# A helical minibinder for a VapC family toxin

The target is a bacterial VapC family toxin from a type II toxin-antitoxin system. The site is a largely helical surface, with a hydrophobic patch between a polar loop and a run of charged residues.

Target sequence: MIGLDTNVLVRYLVQDDPKQSQLASQLMSGFTSADPGYLSLIVLVETIWVLRRSYKLDPRDISRAILKLSSAEEILVESPEMVRRAARESAGGADFADALIVLSGRDSGCEYTATFDQRAAELDGMELLR

Starting binder, 79 residues: SRRKRRELKEALRELMREYAAAGANRAAFKVFITILVLDDFGDDLDGFVRYLDREIAAAKDPRVREAVREARELAERIR

Modelled complex:
């Protein structure tokens, strides 16, 4: 089983480097349900941040890509149900990392997650610290 | 049909590669997403074309709009 680093996943998704994107695509095409590729939460959060900030991609399209990857039999994601829930929240307008923070906190028994970010506080389970 | 859907996917992959080779990364990514969304429509190519019409209307980047328009033309020819 082979893990994917953020740069490899970005090259695969964006196809913006002829050599590295071809190599990333070849690696991805070799994964099967018996020998899948692995995506950690850290890689997913970093990838989404890069796609939004460096590439200025539409958050709805990014969420669609994450949902598809997390549901593929040839890809194993860390905490797959939590990732899918966070991606669905993000498709509805929430920040993906904020959604993961809330969901991870709830899974650990947190009453809520405190934040200084007014937009993050709009998420159910986050509360603005005054 | 599955055959038509497969032919459309292959045409869309070629379109994606053309935009990527031109350095139009946002347009290429939009075509990639369009390929993924096609799976959700199954054999409903009429619904897929209506989806593309909405995405054309919503596109803010001219290169993205052009790419979705070309994807729509490919879907129309195969439909």

All structures and binding outcomes here come from computation, and none has been checked by experiment. Each mutant is compared with the parent sequence, meaning the best design up to that point. Swaps always refer to the binder.

## Helix 2 and the hydrophobic patch

The first swap is N25S, on helix 2, where the binder's Asn25 rests against the target's Val14. Computed binding is essentially unchanged, and the starting design remains the parent. Serine only grazes the target's Val14 and Asp16, suggesting that the asparagine contact contributes little.

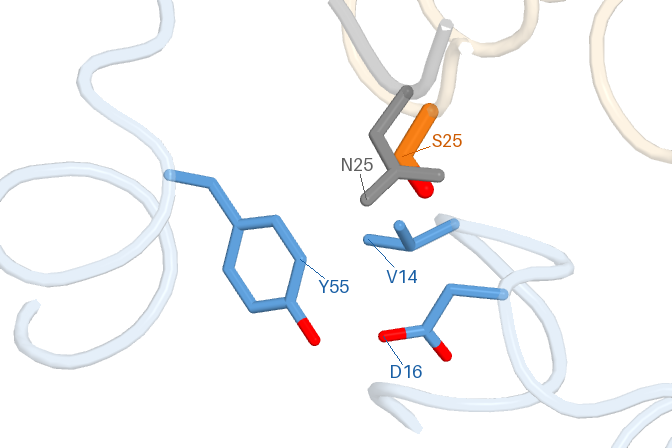
N25S near the target's Val14, Asp16 and Tyr55, with the old side chain gray, the new one orange and target residues blue. These views use one predicted model apiece and draw its polar contacts as dashes; the text goes by what most predictions agree on, which may be fewer bonds.

Next come M16F, K30A and I33V. The binder's Met16, on helix 1, has no steady contact; Lys30 forms a salt bridge with the target's Asp61 while lying near its Arg60; and Ile33 packs against the target's Asp61 and Ala65. Computed binding goes down, and the complex cannot be modelled reliably. Losing the salt bridge is a plausible cause, though the three swaps cannot be separated.

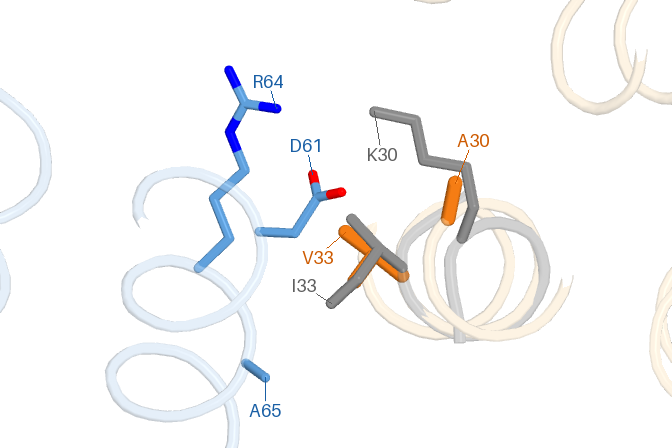
I33V and K30A beside the target's Asp61, Arg64 and Ala65.

N25T, F29L and I33F alter the binder residues touching the target's Val14, its Leu13, Leu57 and Asp61, and its Asp61 and Ala65, respectively. Computed binding falls steeply, leaving no trustworthy placement. Shrinking the central aromatic ring while enlarging its neighbor one turn along may spoil the fit of helix 2.

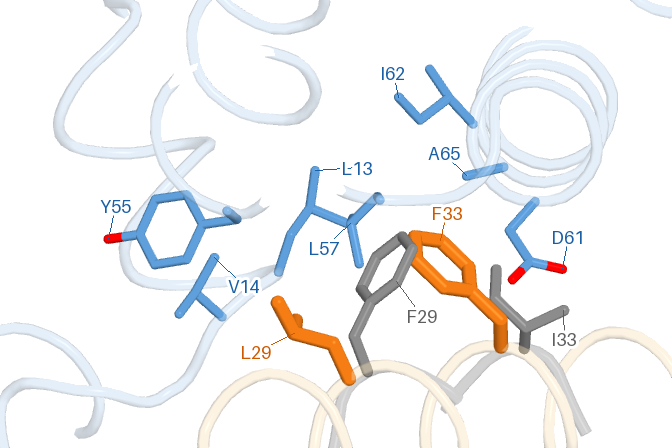
F29L and I33F among target residues including Leu13, Leu57, Asp61 and Ala65.

Another mutant combines N25A, F32Y and L36F, whose original residues touch the target's Val14, Leu13 and Lys68, in that order. Computed binding holds about level, so the parent stays. Ala25 makes only glancing contact, Tyr32 still meets the target's Leu13, and Phe36 covers its Ala65 and Lys68. The binder's Phe29 also reaches that alanine. These rings seem to fit without offering a net advantage.

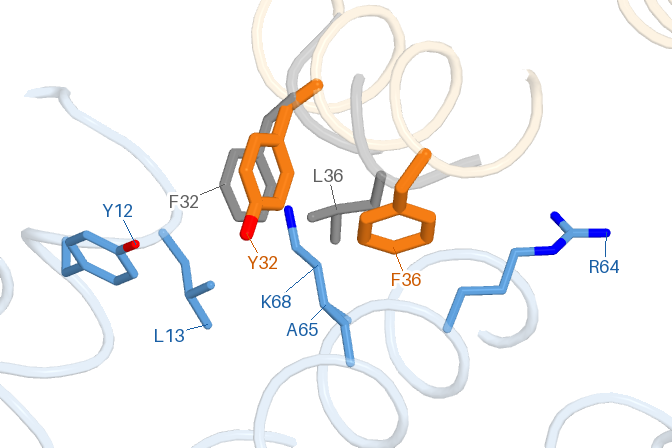
L36F and F32Y with the target's Tyr12, Leu13, Arg64, Ala65 and Lys68.

## Helix 1 and the Gln15 loop

A20G removes a methyl group on helix 1 that presses against the target's Gln15. Computed binding goes up sharply, and this mutant becomes the parent sequence. Glycine barely brushes the target's Val14, Gln15 and Asp16, but the binder's Met16 now packs against the target's Leu13 and Gln15, and Asn25 reaches the target's Tyr55. The methyl probably held the binder off the loop, so removing it lets neighboring residues settle in.

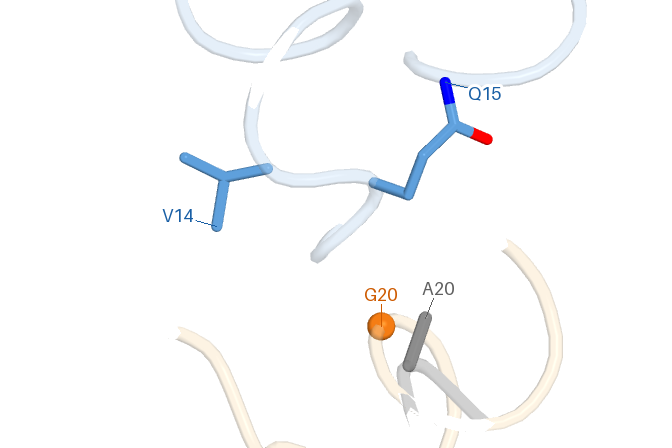
A20G next to the target's Val14 and Gln15.

M16E, V37T and D40E follow. The binder's Met16 has the contacts just described, Val37 lies against the target's Arg64, and Asp40 forms a salt bridge with the target's Lys68. Computed binding goes down. Thr37 hydrogen-bonds to the target's Arg64 and Glu40 moves its salt bridge there, while Glu16 keeps the target's Gln15 but loses its Leu13. A carboxylate beside that hydrophobic residue may cost more than the new polar contacts return.

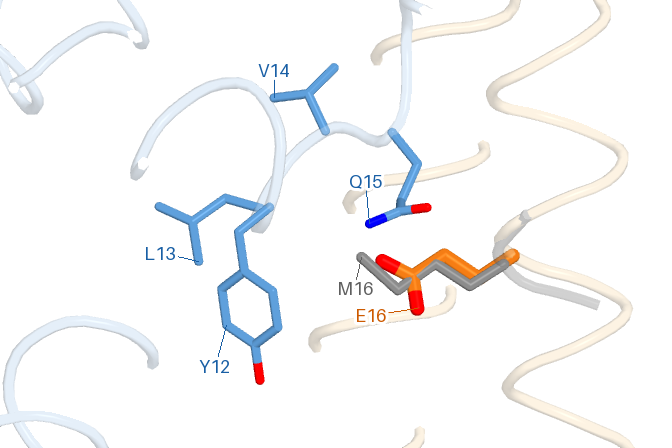
M16E beside the target's Tyr12, Leu13, Val14 and Gln15.

The next mutant carries M16Q, N25S and I33V. In the parent, these positions touch the target's Leu13 and Gln15, its Val14 and Tyr55, and its Asp61 and Ala65. Computed binding rises, and all three swaps are carried forward. Gln16 hydrogen-bonds to the backbone of the target's Tyr12 and Leu13 and still packs against its Gln15. Ser25 retains the target's Tyr55, and Val33 meets its Asp61 and Arg64. An amide can donate hydrogen bonds to backbone carbonyls, which methionine, phenylalanine and glutamate cannot. That may explain the gain, although the glutamine is never tested alone.

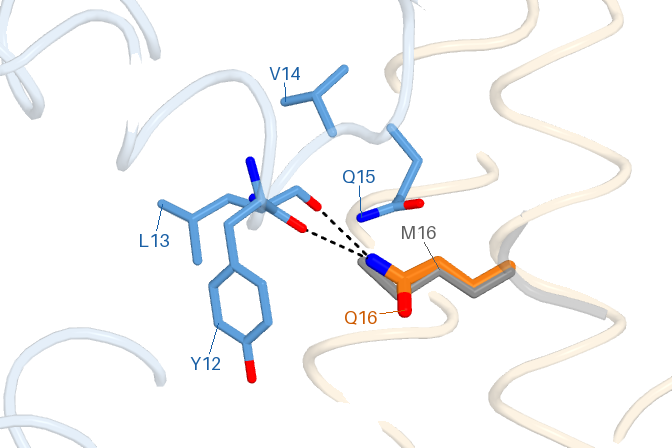
M16Q beside the target's Tyr12, Leu13, Val14 and Gln15.

## The Leu57 edge and the Asp61 helix

Of E18R, R26Q and F48Y, only the middle swap alters a contact residue: the binder's Arg26 packs against the target's Leu57. Computed binding goes up, making this the new parent sequence. Gln26 keeps that contact, while Arg18 and Tyr48 have no steady target partner. The binder's Arg17 picks up the target's Gln15, and its Tyr51 loses a hydrogen bond to the target's Arg64. Removing a positive charge near the target's Lys56 could help, but the contacts offer no clear explanation.

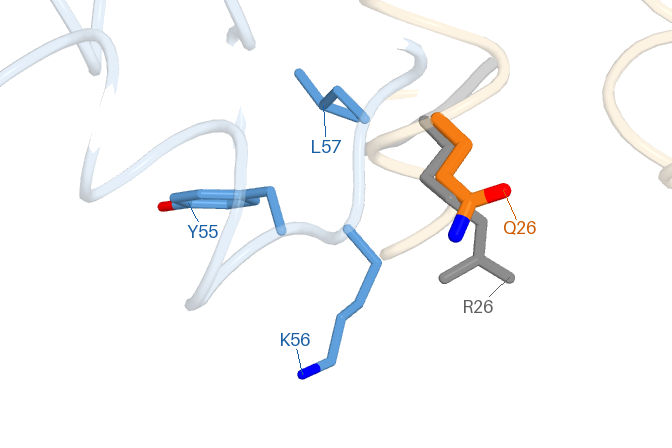
R26Q near the target's Tyr55, Lys56 and Leu57.

Q26L, K30R and F32L replace the glutamine on the target's Leu57, the lysine paired with its Asp61, and the ring against its Tyr12 and Leu13. A large drop in computed binding follows. Leu26 preserves its contact, and Arg30 keeps the salt bridge but brings positive charge close to the target's Arg64. Leu32 loses the target's Tyr12. Repulsion and thinner packing may both contribute.

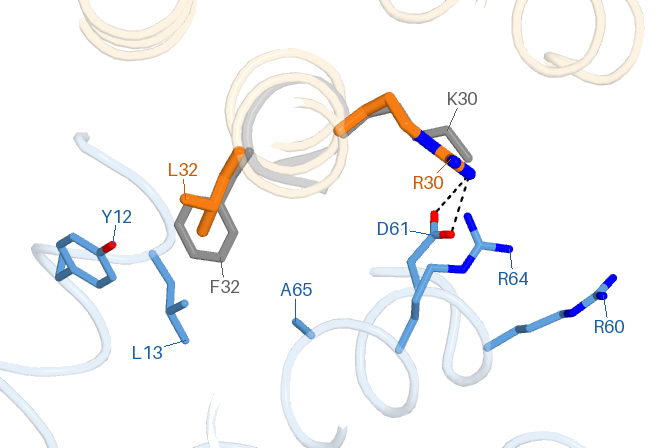
K30R and F32L with target residues including Tyr12, Leu13, Asp61 and Arg64.

With S25N, V33F and D40E, the residues replaced touch the target's Tyr55, its Asp61 and Arg64, and its Lys68, the last through a salt bridge. Computed binding goes down a long way. Asn25 regains the target's Val14 and Phe33 spreads over its Arg64, Ala65 and Lys68, but Glu40 makes no salt bridge. The binder's Lys30 and Val37 also lose packing. The bulky ring may wedge the helices apart, and a new hydrogen bond from Gln26 to the target's Lys56 backbone does not compensate.

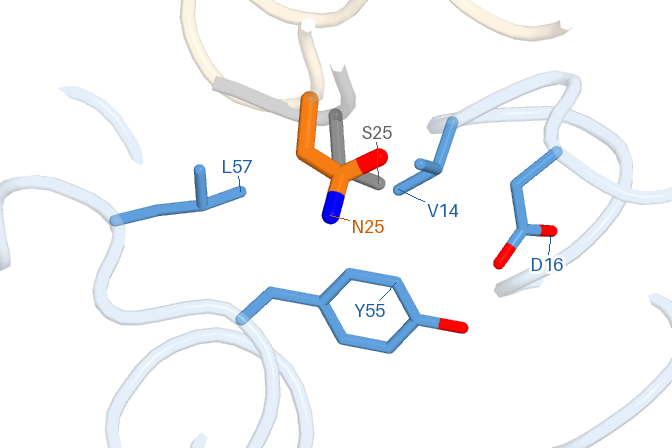
S25N near the target's Val14, Asp16, Tyr55 and Leu57.

## Across the binding face

G20K, F32L and D40F change the glycine skimming the target's Gln15 loop, the ring on its Tyr12 and Leu13, and the aspartate paired with its Lys68. Computed binding plunges, and no dependable complex emerges. Lysine probably crowds a spot where even alanine seems too large, while the other swaps remove an aromatic ring and a charge pair.

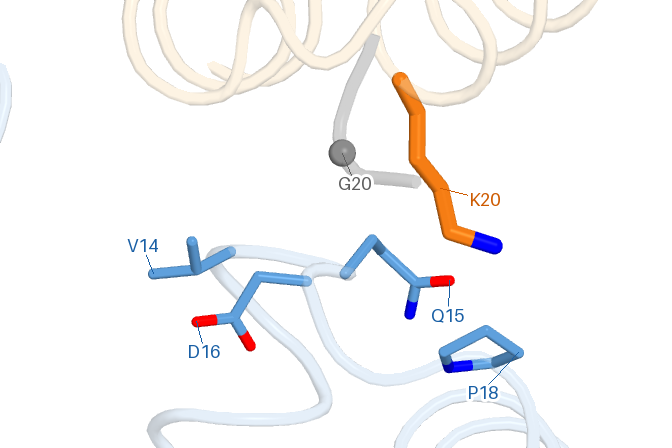
G20K beside the target's Val14, Gln15, Asp16 and Pro18.

L38V shortens a helix 2 residue with no steady target contact. Computed binding hardly moves, and the parent is retained. Valine makes no lasting contact either, consistent with a position outside the interface.

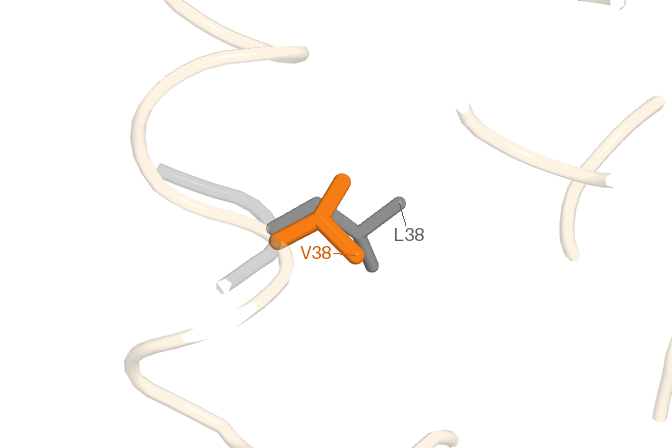
L38V, with no target residue close enough to be drawn.

In the A21H, S25Y and K30A mutant, the old alanine grazes the target's Gln15 and Pro18, the serine touches its Tyr55, and the lysine pairs with its Asp61. Computed binding declines. His21 forms a backbone-to-backbone hydrogen bond with the target's Gln15 and packs on its Pro18, and Tyr25 meets its Asp16 and Tyr55. Ala30 has no steady contact, so the added packing at the rim may be unable to replace the salt bridge.

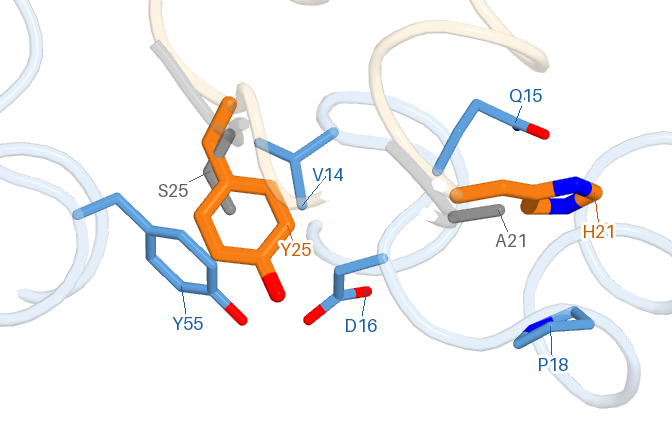
S25Y and A21H with the target's Val14, Gln15, Asp16, Pro18 and Tyr55.

A28Y, K30E and F32L act on an alanine just reaching the target's Val14, the lysine paired with its Asp61, and the ring on its Tyr12 and Leu13. Computed binding goes down heavily. Tyr28 packs against the target's Leu13, Val14 and Gln15, but the binder's Gln16 and Arg17 lose their hold on that stretch. Glu30 sets acid against acid, and Leu32 again misses the target's Tyr12. The tyrosine may displace helix 1 while the charge reversal weakens helix 2's grip, even though the binder's Glu55 gains a salt bridge to the target's Arg64.

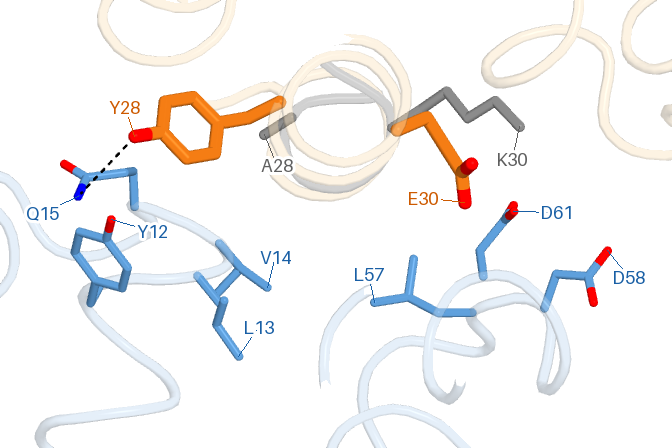
A28Y and K30E with target residues including Leu13, Val14, Gln15 and Asp61.

A28L, L36F and V37E replace residues that skim the target's Val14, cover its Ala65 and Lys68, and rest on its Arg64. Here computed binding is far lower, with the binder's placement uncertain. Phe36 appears in an earlier neutral mutant, so suspicion falls more on bulk at position 28 or charge at 37.

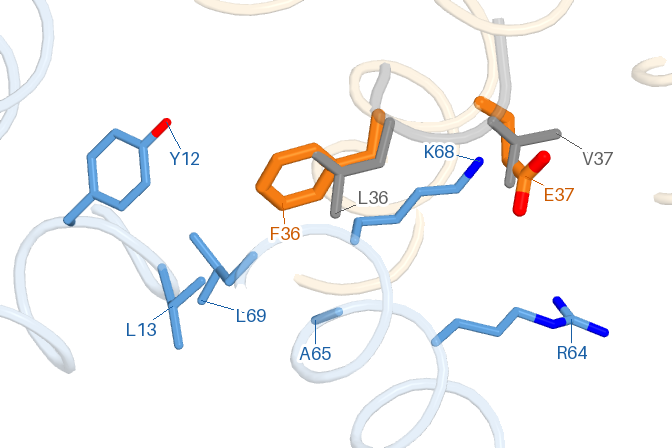
L36F and V37E near target residues including Arg64, Ala65 and Lys68.

R13S, R17K and E55K come next. The binder's Arg13 has no steady contact, Arg17 lies against the target's Gln15, and Glu55, on helix 3, sits near the like-charged target Asp61. Computed binding goes down. Lys17 keeps its contact, Ser13 and Lys55 have none, and Val33 loses the target's Arg64. With an apparent repulsion removed, the contacts do not readily account for the drop.

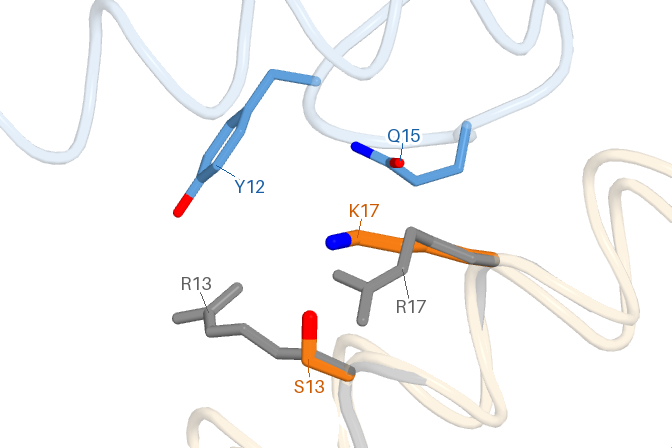
R17K and R13S near the target's Tyr12 and Gln15.

R13V, G20Q and Q26F replace the binder's noncontacting Arg13, the glycine beside the target's Gln15 loop, and the glutamine on its Leu57. Computed binding drops sharply, and the model finds no convincing arrangement. Crowding at position 20 is again a likely contributor, though the other swaps may share the blame.

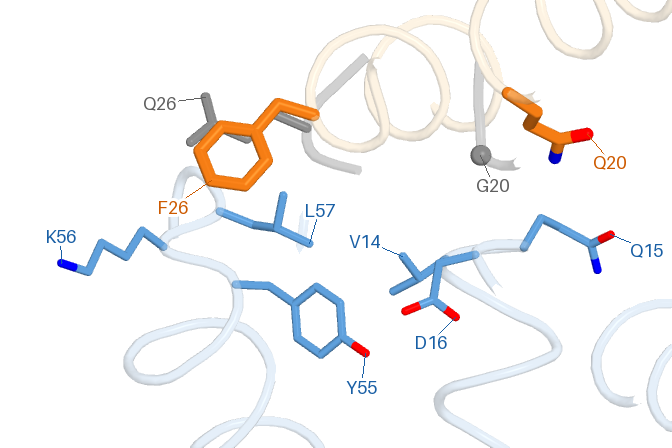
Q26F and G20Q with target residues including Gln15, Asp16, Lys56 and Leu57.

R17Y, F32W and V33H alter the residues touching the target's Gln15, its Tyr12 and Leu13, and its Asp61 and Arg64. The result is a steep fall in computed binding. Tyr17 keeps its partner and Trp32 adds the target's Ala65, but His33 scarcely touches the target, and the binder's Lys30 and Val37 lose packing. As with phenylalanine, a ring at position 33 seems to unseat its neighbors.

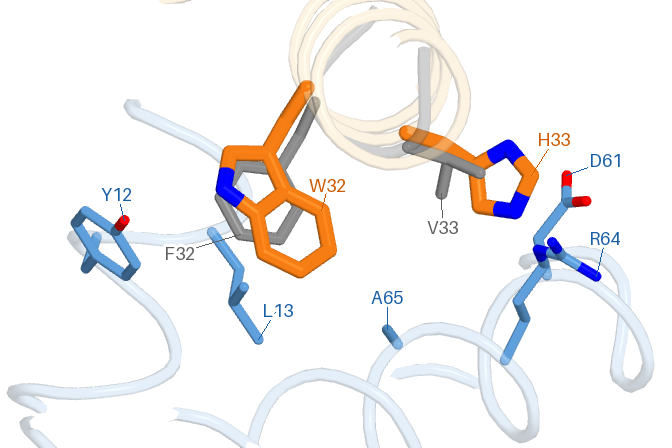
F32W and V33H with the target's Tyr12, Leu13, Asp61, Arg64 and Ala65.

## The interface as a whole

The best design carries M16Q, E18R, A20G, N25S, R26Q, I33V and F48Y. Its computed binding is far above that of the starting binder, and its interface is predicted with confidence.

Final sequence: SRRKRRELKEALRELQRRYGAAGASQAAFKVFVTILVLDDFGDDLDGYVRYLDREIAAAKDPRVREAVREARELAERIR

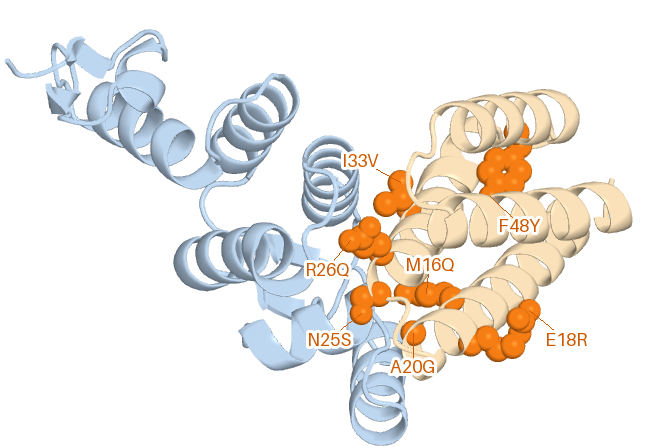
The final complex, with the target pale blue, the binder pale orange and side chains that differ from the start as orange spheres.

The predictions favor a close approach to the target's Gln15 loop. Glycine at binder position 20 has the clearest support, since that swap alone gives a large computed gain. Nearby, the favored design uses Gln16 to hydrogen-bond to the backbone of the target's Leu13, and Arg17 to pack against its Gln15.

On helix 2, the predictions favor aromatic rings at 29 and 32. Phe29 spans the target's Leu13, Leu57, Asp61, Ile62 and Ala65, while Phe32 covers its Tyr12 and Leu13. Around them sit a small residue at 25, glutamine at 26 and aliphatic side chains at 33, 36 and 37. Lys30 and Asp40 supply complementary charges for the target's Asp61 and Lys68.

The predictions argue against any side chain at 20, bulk at 28, rings at 33, leucine at 29 or 32, and replacing either charge partner. Most of these cautions rest on mutants with several swaps, so the cost of each one remains an inference.